The target is an HTH marR-type domain-containing protein from Enterococcaceae.

Target sequence: MTFAEEAERELMQLLVQNRHGAFSKIEKSSKGANIVIKVLDRLGEPTNPKQLAETLNLSTARIAAVLGNLEKRGLISRTMDPDDRRRINVSLTDSGRKAAKAEKQEMRNKIIRVFELMGEDDTKKYLELTVKFVDYSKKLSMEGESDQ

Starting minibinder sequence: SESEAVKEAKEMFENAIDTEEDDSVLGFQLATLIIIFVNTQIAKSDSPEEKKQLEKVLKQVVYLKDSLVGSN

Modelled complex:
Amino acid sequence: MTFAEEAERELMQLLVQNRHGAFSKIEKSSKGANIVIKVLDRLGEPTNPKQLAETLNLSTARIAAVLGNLEKRGLISRTMDPDDRRRINVSLTDSGRKAAKAEKQEMRNKIIRVFELMGEDDTKKYLELTVKFVDYSKKLSMEGESDQ
Amino acid sequence: SESEAVKEAKEMFENAIDTEEDDSVLGFQLATLIIIFVNTQIAKSDSPEEKKQLEKVLKQVVYLKDSLVGSN
Repeated sequence: MTFAEEAERELMQLLVQNRHGAFSKIEKSSKGANIVIKVLDRLGEPTNPKQLAETLNLSTARIAAVLGNLEKRGLISRTMDPDDRRRINVSLTDSGRKAAKAEKQEMRNKIIRVFELMGEDDTKKYLELTVKFVDYSKKLSMEGESDQ
Repeated sequence: SESEAVKEAKEMFENAIDTEEDDSVLGFQLATLIIIFVNTQIAKSDSPEEKKQLEKVLKQVVYLKDSLVGSN
């Protein structure tokens, strides 16, 4: 096995090891609340449960559970479409919009803290290698397209 | 009808969503790694149907990642 094949295997193991929520304290069926309010904030307009399920590649049952939790917390509203009474419009409330923005800010602050813990030299190396990885990945994607 | 690569990509995506709820930075990092995995599988694939399904997952993961930090 080559070093690159071993590295790919180690990368996949990292992705799999977080799969079953071994470090999670939240019930799986209600997970996704933070992502849903961030997605709704990015959309900036009403959507529906089926569209959210498609966007997030999650079951409609799981989306319904997350939306129920968010509505109970006052972070979203569900309203009947005035033009189509069979359609439910999902949108953020003002509290939901504030919560989504606060979550984004908290994530940025945590990233800064991670870099502080890594230290300046390791952070610079990480960013350099990340850029290099991204550049090679883009090059391979471009080689798969006939127009380049 | 789904290839192994497509099934793995979808499982990784759901895991990133689960992880983000407890650790947003780790969830974001997993989303970045999934993009790399999916692009590699698209480049390796000989199946137009597999490529189409992988490209759909790729769009979903990119959209998730952009939603976590706001579009740049």

All structures and changes in binding described here were computed, and none was checked by experiment.

## Round 1: Glu20Ile

In the binder's first helix, Glu20 lay against target Ile35 and formed a salt bridge with target Lys38. The prediction was that Glu20Ile left affinity about where it was, so the starting design stayed. Isoleucine lost the bridge and only grazed Ile35, suggesting that this charge pair contributed little.

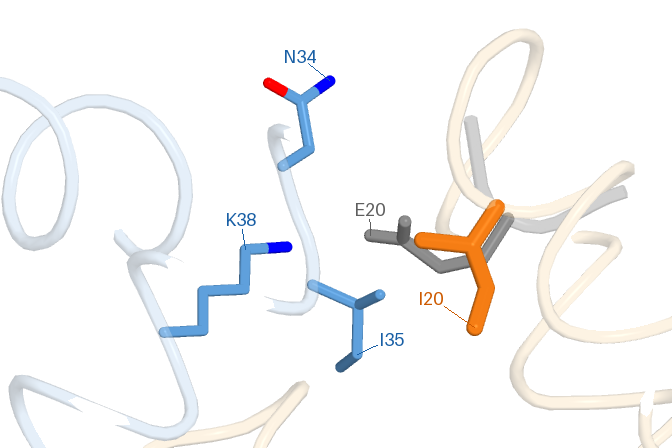
Glu20Ile, with the old side chain gray, the new one orange, and target Asn34, Ile35 and Lys38 blue. Dashes in these pictures mark polar contacts in a single prediction; the text follows the consensus of the predictions, so the two can differ.

## Round 2: Phe13Tyr + Ile17Leu + Thr19Lys

Along the same helix, Phe13 touched target Leu56 and Asn57, Ile17 touched target Ile35, Leu56 and Leu58, and Thr19 brushed target Asn18. For the Phe13Tyr + Ile17Leu + Thr19Lys variant, predicted affinity declined. The complex could not be modelled reliably, so no contacts explain the loss.

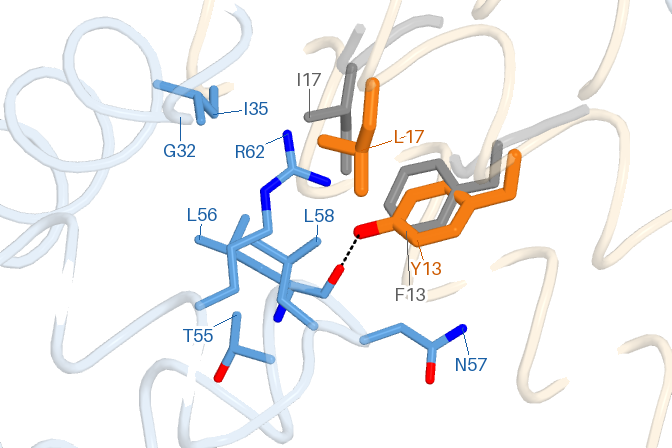
Ile17Leu and Phe13Tyr, with target Ile35, Leu56, Asn57 and Leu58.

## Round 3: Glu21Ser + Ser24Ile

Binder Glu21 hydrogen-bonded to the backbone of target Gly32, Ala33 and Asn34, while Ser24, in the binder's second helix, met target Met107. Glu21Ser + Ser24Ile was computed to be an affinity-reducing change. No dependable structure emerged, so it is only a guess that serine was too short to reach that backbone.

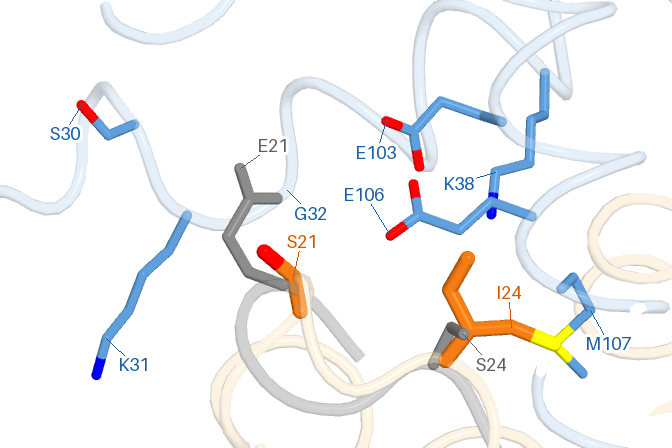
Glu21Ser + Ser24Ile, with target Lys31, Gly32 and Met107.

## Round 4: Met12Tyr

The binder's Met12, in the first helix, rested on the target's Met12 and Leu15. Modelling suggested that Met12Tyr enhanced recognition of the target, and this became the best design so far. Tyrosine kept only the Leu15 contact, but binder Leu33 now reached target Leu14. The rigid ring may have helped seat the binder against this hydrophobic helix.

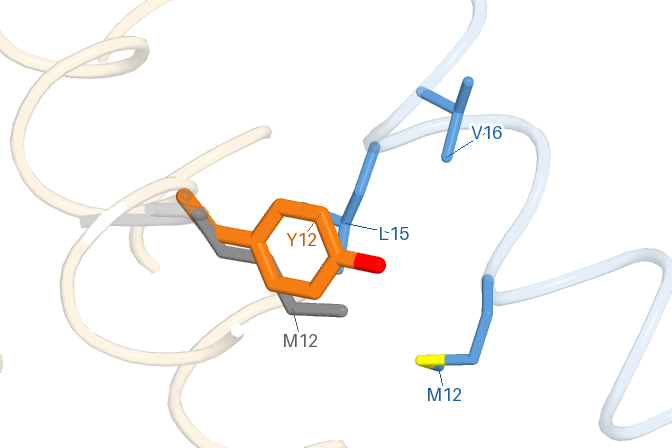
Met12Tyr, with target Met12, Leu15 and Val16.

## Round 5: Tyr12Ile + Phe13Val

Binder Tyr12 lay on target Leu15, and binder Phe13 on target Leu56 and Asn57. With Tyr12Ile + Phe13Val, the complex was expected to be far less stable. Ile12 still met Leu15, but Val13 hardly reached Leu56, and several contacts shifted elsewhere. Both replacements are smaller and branch near the backbone, which probably cost packing and may have strained the helix.

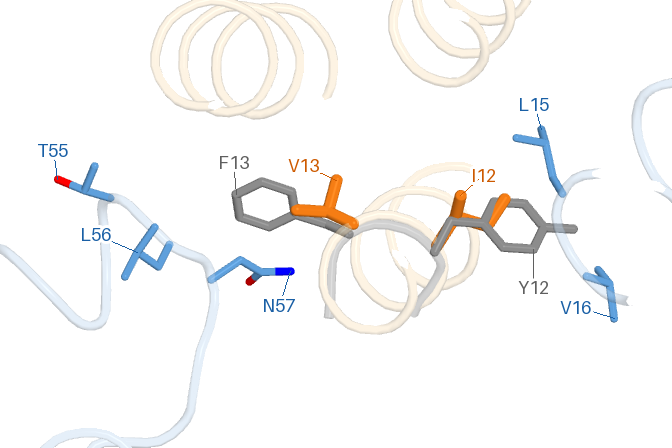
Tyr12Ile + Phe13Val, with target Leu15, Leu56 and Asn57.

## Round 6: Phe28Tyr + Ile36Phe

On the binder's second helix, Phe28 contacted target Met107 and Ile36 contacted target Phe133. Phe28Tyr + Ile36Phe was predicted to be roughly binding-neutral and was not kept. Both contacts survived, and Phe36 also reached target Met12. These sites apparently had room for larger side chains without rewarding them.

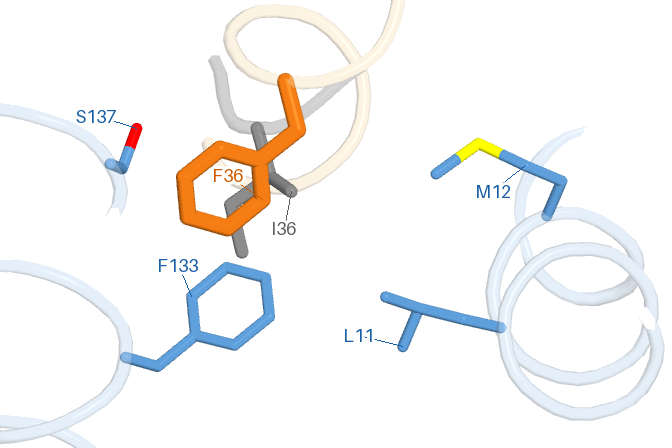
Ile36Phe, with target Leu11, Met12, Phe133 and Ser137.

## Round 7: Asp18Gln

Asp18, in the binder's first helix, formed salt bridges with target Lys28 and Arg62 and leaned on target Lys31. Asp18Gln seemed to leave modelled affinity lower. Glutamine only skimmed Arg62, and binder Asp22 lost its bridge to Lys31. This basic patch likely needs a negative charge, which an amide cannot supply.

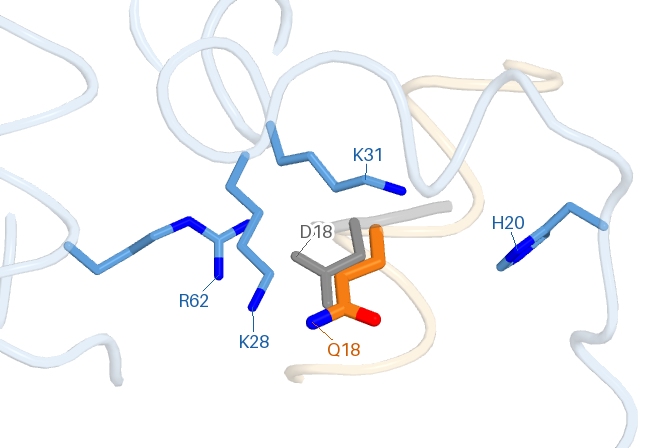
Asp18Gln, with target His20, Lys28, Lys31 and Arg62.

## Round 8: Glu14Asp + Asn15Ser

Binder Glu14 paired with target Arg62 and touched target Leu58, while its neighbor Asn15 lay against target Arg19. For the Glu14Asp + Asn15Ser variant, computed affinity fell. The salt bridge disappeared, and both new residues made only glancing contacts. Since the charge was unchanged, shorter reach was the likely problem.

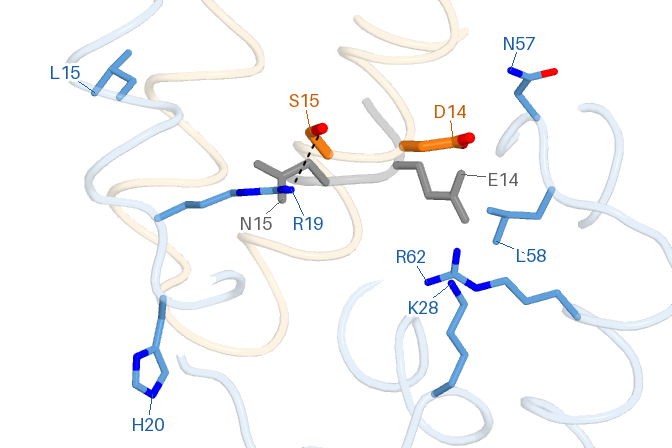
Glu14Asp + Asn15Ser, with target Arg19, Asn57, Leu58 and Arg62.

## Round 9: Val69Ile

At the end of the binder's third helix, Val69 hydrogen-bonded through its backbone to target Arg108. Val69Ile was predicted to be an essentially affinity-neutral change and was set aside. Isoleucine just brushed target Met107, so its extra carbon probably buried little surface.

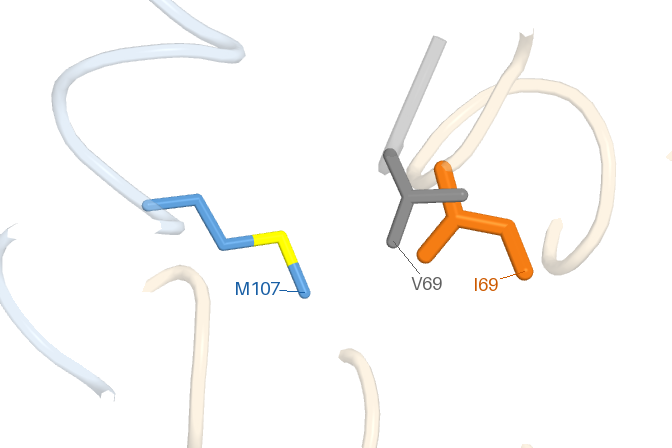
Val69Ile, with target Met107.

## Round 10: Leu26Ser + Leu30Val + Val69Lys

Leu26 and Leu30, in the binder's second helix, both touched target Asn18, and Leu30 also met target Leu15. Binder Val69 had its backbone bond to target Arg108. The model suggested that Leu26Ser + Leu30Val + Val69Lys severely hindered recognition. Ser26 made no lasting contact, Val30 lost Leu15, and Lys69 scarcely reached target Lys104. Trimming both leucines plausibly loosened the hydrophobic packing, though no mutation was tested alone.

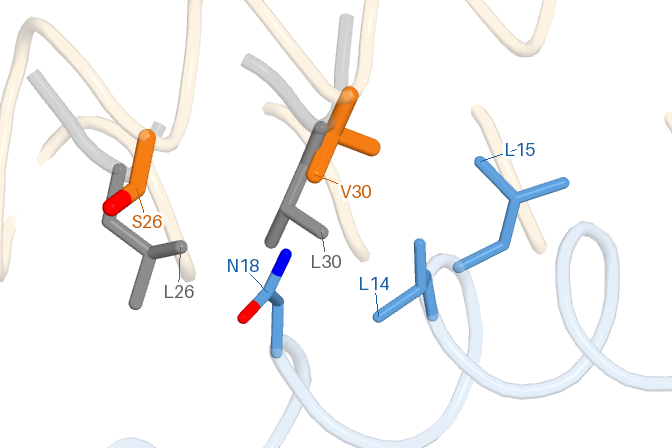
Leu30Val and Leu26Ser, with target Leu14, Leu15 and Asn18.

## Round 11: Glu21Asp + Ser24Lys

Binder Glu21 held the target backbone from Gly32 to Asn34, and binder Ser24 sat on target Met107. Once the binder acquired Glu21Asp + Ser24Lys, the complex was expected to be less stable. Of those backbone bonds, Asp21 kept only the one to Gly32. Lys24 bridged to target Glu103 but came close to target Lys110. Lost bonds, repulsion between the lysines, or both may have outweighed the new bridge.

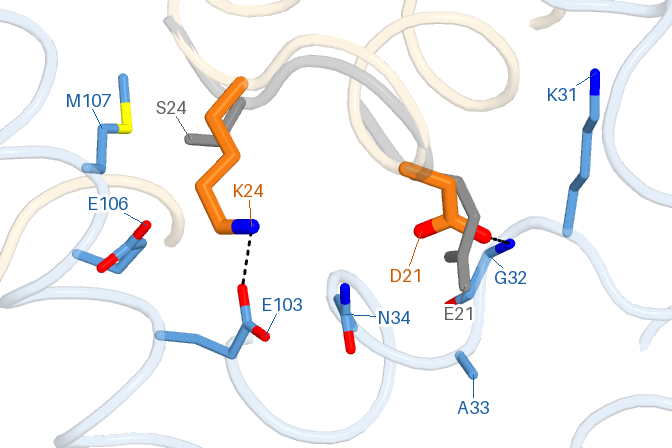
Glu21Asp + Ser24Lys, with target Gly32, Asn34, Glu103 and Met107.

## Round 12: Glu20Tyr

Binder Glu20 touched target Ile35 and paired with target Lys38, but also sat near the target's like-charged Glu103. Glu20Tyr was about binding-neutral in the prediction and was not carried forward. Tyrosine kept Ile35, hydrogen-bonded to Lys38 and reached target Met107, while binder Glu21 lost its bonds to target Ala33 and Asn34. The gains and losses may have cancelled.

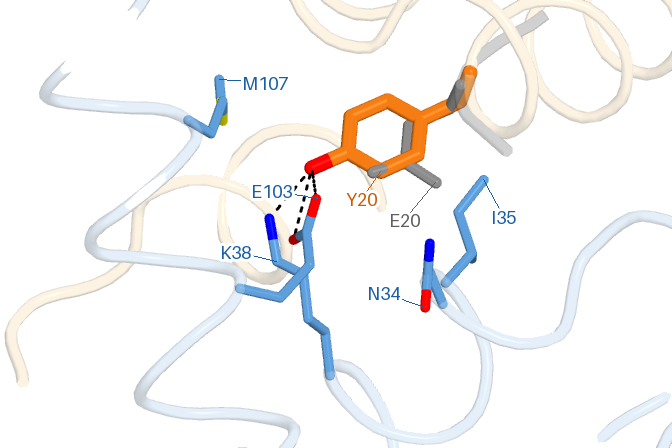
Glu20Tyr, with target Ile35, Lys38, Glu103 and Met107.

## Round 13: Val25Leu + Ser67Arg

Val25, in the binder's second helix, contacted target Lys110 and Ile111, and Ser67, in the third, contacted target Val39. It appeared that Val25Leu + Ser67Arg left predicted affinity lower. Leu25 added target Val114, but Arg67 put a positive charge beside target Arg42, which lost its contact with binder Tyr63. Repulsion there is a plausible cause.

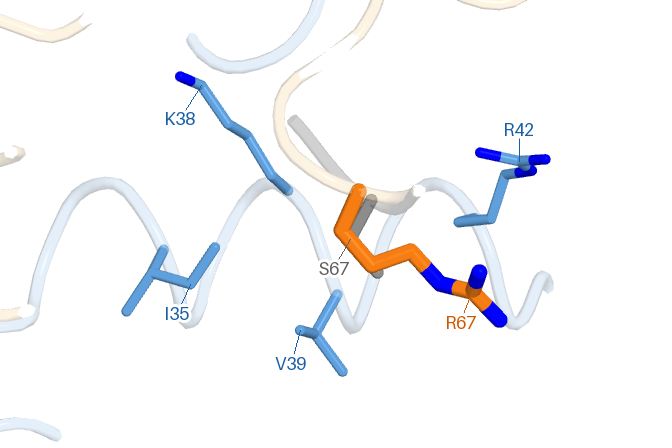
Ser67Arg, with target Ile35, Lys38, Val39 and Arg42.

## Round 14: Glu21Asp + Leu64Tyr + Ser67Asp

Binder Glu21 bonded to the target backbone at Gly32 to Asn34, while binder Leu64 and Ser67 touched target Ile35 and Val39, respectively. For the Glu21Asp + Leu64Tyr + Ser67Asp variant, modelled affinity declined. Yet Asp21 kept the backbone bonds this time, Tyr64 stayed on Ile35, and Asp67 gained a salt bridge to target Arg42. These contacts do not explain the result, although burying polar groups against a hydrophobic surface can be costly.

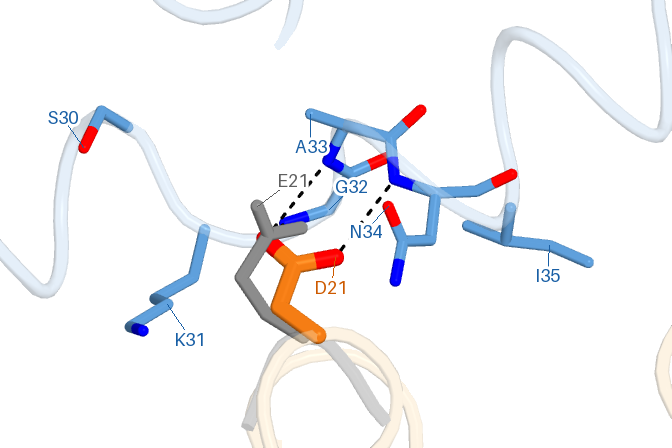
Glu21Asp, with target Lys31, Gly32, Ala33 and Asn34.

## Round 15: Tyr12Leu + Phe13Leu + Leu58Phe

Binder Tyr12 met target Leu15, and binder Phe13 met target Leu56 and Asn57. The binder's Leu58, in the third helix, had no consistent target partner. Tyr12Leu + Phe13Leu + Leu58Phe was computed to be a nearly affinity-neutral change and was dropped. Leu12 held Leu15, Leu13 touched its partners only lightly, and Phe58 stayed unengaged. Leucine suits helices, which may be why it fared better than the isoleucine and valine of round 5.

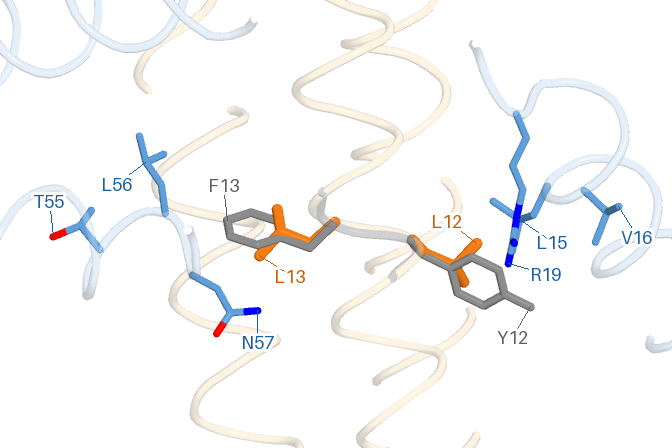
Tyr12Leu and Phe13Leu, with target Leu15, Leu56 and Asn57.

## Round 16: Phe13Leu + Leu64Phe

Binder Phe13 rested on target Leu56 and Asn57, and binder Leu64 on target Ile35. Modelling suggested that Phe13Leu + Leu64Phe enhanced recognition, and both mutations joined Tyr12 in the best design so far. Leu13 again made only faint contact, while Phe64 stayed against Ile35. The broader ring may have covered Ile35 better, but its effect was not isolated.

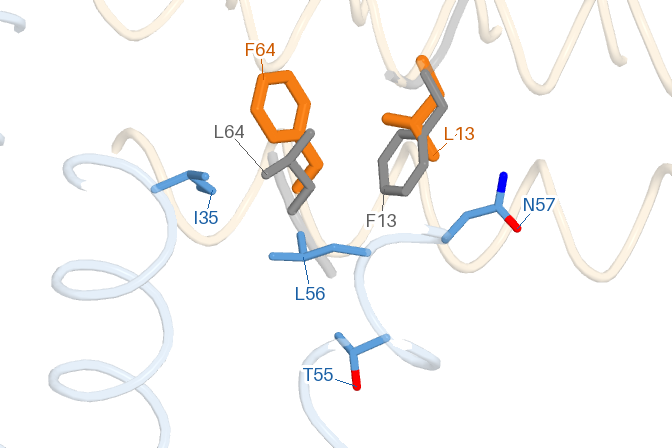
Phe13Leu + Leu64Phe, with target Ile35, Thr55, Leu56 and Asn57.

## Round 17: Tyr12Phe + Glu20Gly

In this design, binder Tyr12 touched target Leu15 and binder Glu20 bridged to target Lys38. With Tyr12Phe + Glu20Gly, the complex was predicted to be less stable. Phe12 contacted target Met12 and Leu15, whereas Gly20 had no lasting partner. Losing the bridge had been tolerated in rounds 1 and 12, so likelier causes were glycine's lack of a side chain, its tendency to loosen helices, or the missing tyrosine hydroxyl.

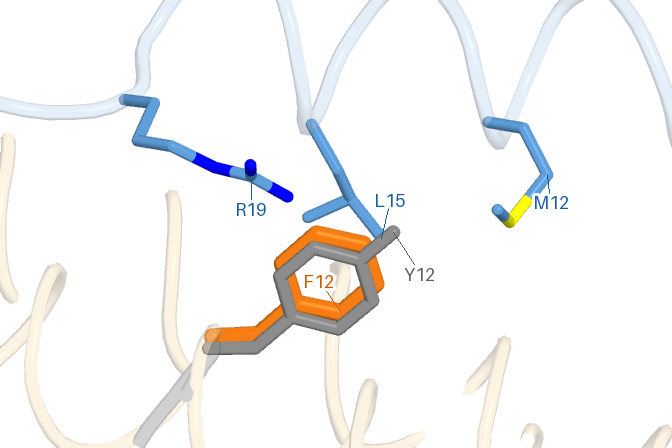
Tyr12Phe, with target Met12, Leu15 and Arg19.

## Round 18: Leu13Phe + Ser24Pro + Ser67Val

Binder Leu13 grazed target Leu56 and Asn57, and binder Ser24 met target Met107. Binder Ser67 touched target Val39 and hydrogen-bonded to target Arg42. Leu13Phe + Ser24Pro + Ser67Val was a predicted gain for binding and was kept. Phe13 regained its fuller contacts, Pro24 stayed on Met107, and Val67 nestled among target Ile35, Lys38, Val39 and Arg42. Better nonpolar packing and a proline steadying the start of the second helix could both have helped.

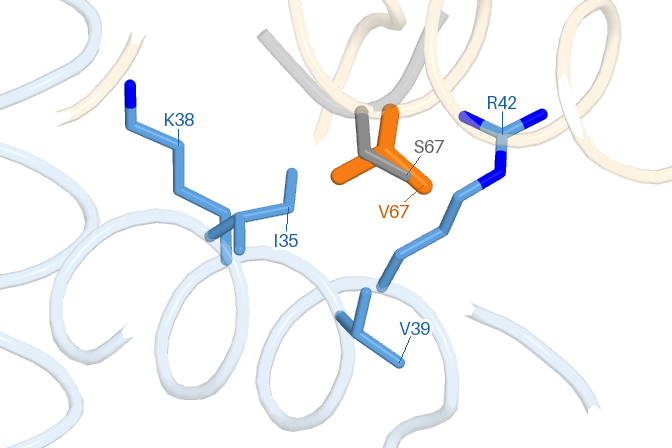
Ser67Val, with target Ile35, Lys38, Val39 and Arg42.

## What this target wants

The best design overall came from round 18. It differed from the start by Met12Tyr + Ser24Pro + Leu64Phe + Ser67Val and was predicted to bind far better, with a confidently modelled interface.

Final sequence: SESEAVKEAKEYFENAIDTEEDDPVLGFQLATLIIIFVNTQIAKSDSPEEKKQLEKVLKQVVYFKDVLVGSN

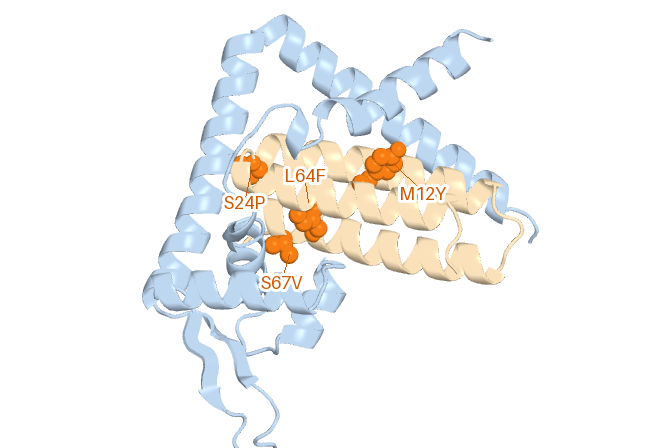
The final complex, with the target pale blue, the binder pale orange, and side chains that differ from the start as orange spheres.

On the binder's first helix, the predictions favored bulky side chains at positions 12 and 13, with tyrosine against target Leu15 and phenylalanine or leucine near target Leu56. They also favored keeping the acids: Glu14 and Asp18 facing target Arg62, and Glu21 reaching the target backbone at Gly32 to Asn34. Binder position 20 accepted isoleucine or tyrosine without benefit.

On the other helices, the favored designs relied largely on nonpolar contacts. They kept Leu26 and Leu30 near target Asn18 and Leu15, placed Pro24 by target Met107, and set Phe64 and Val67 against the target's Ile35 and Val39 patch.

The predictions argued against neutralizing binder Asp18. More tentatively, because these mutations came in groups, they disfavored shorter side chains at binder positions 14, 15 and 21, glycine at 20, lysine at 24, and either charge at 67. The largest predicted losses came in variants that shrank the hydrophobic pairs, with isoleucine and valine at 12 and 13, or serine and valine at 26 and 30.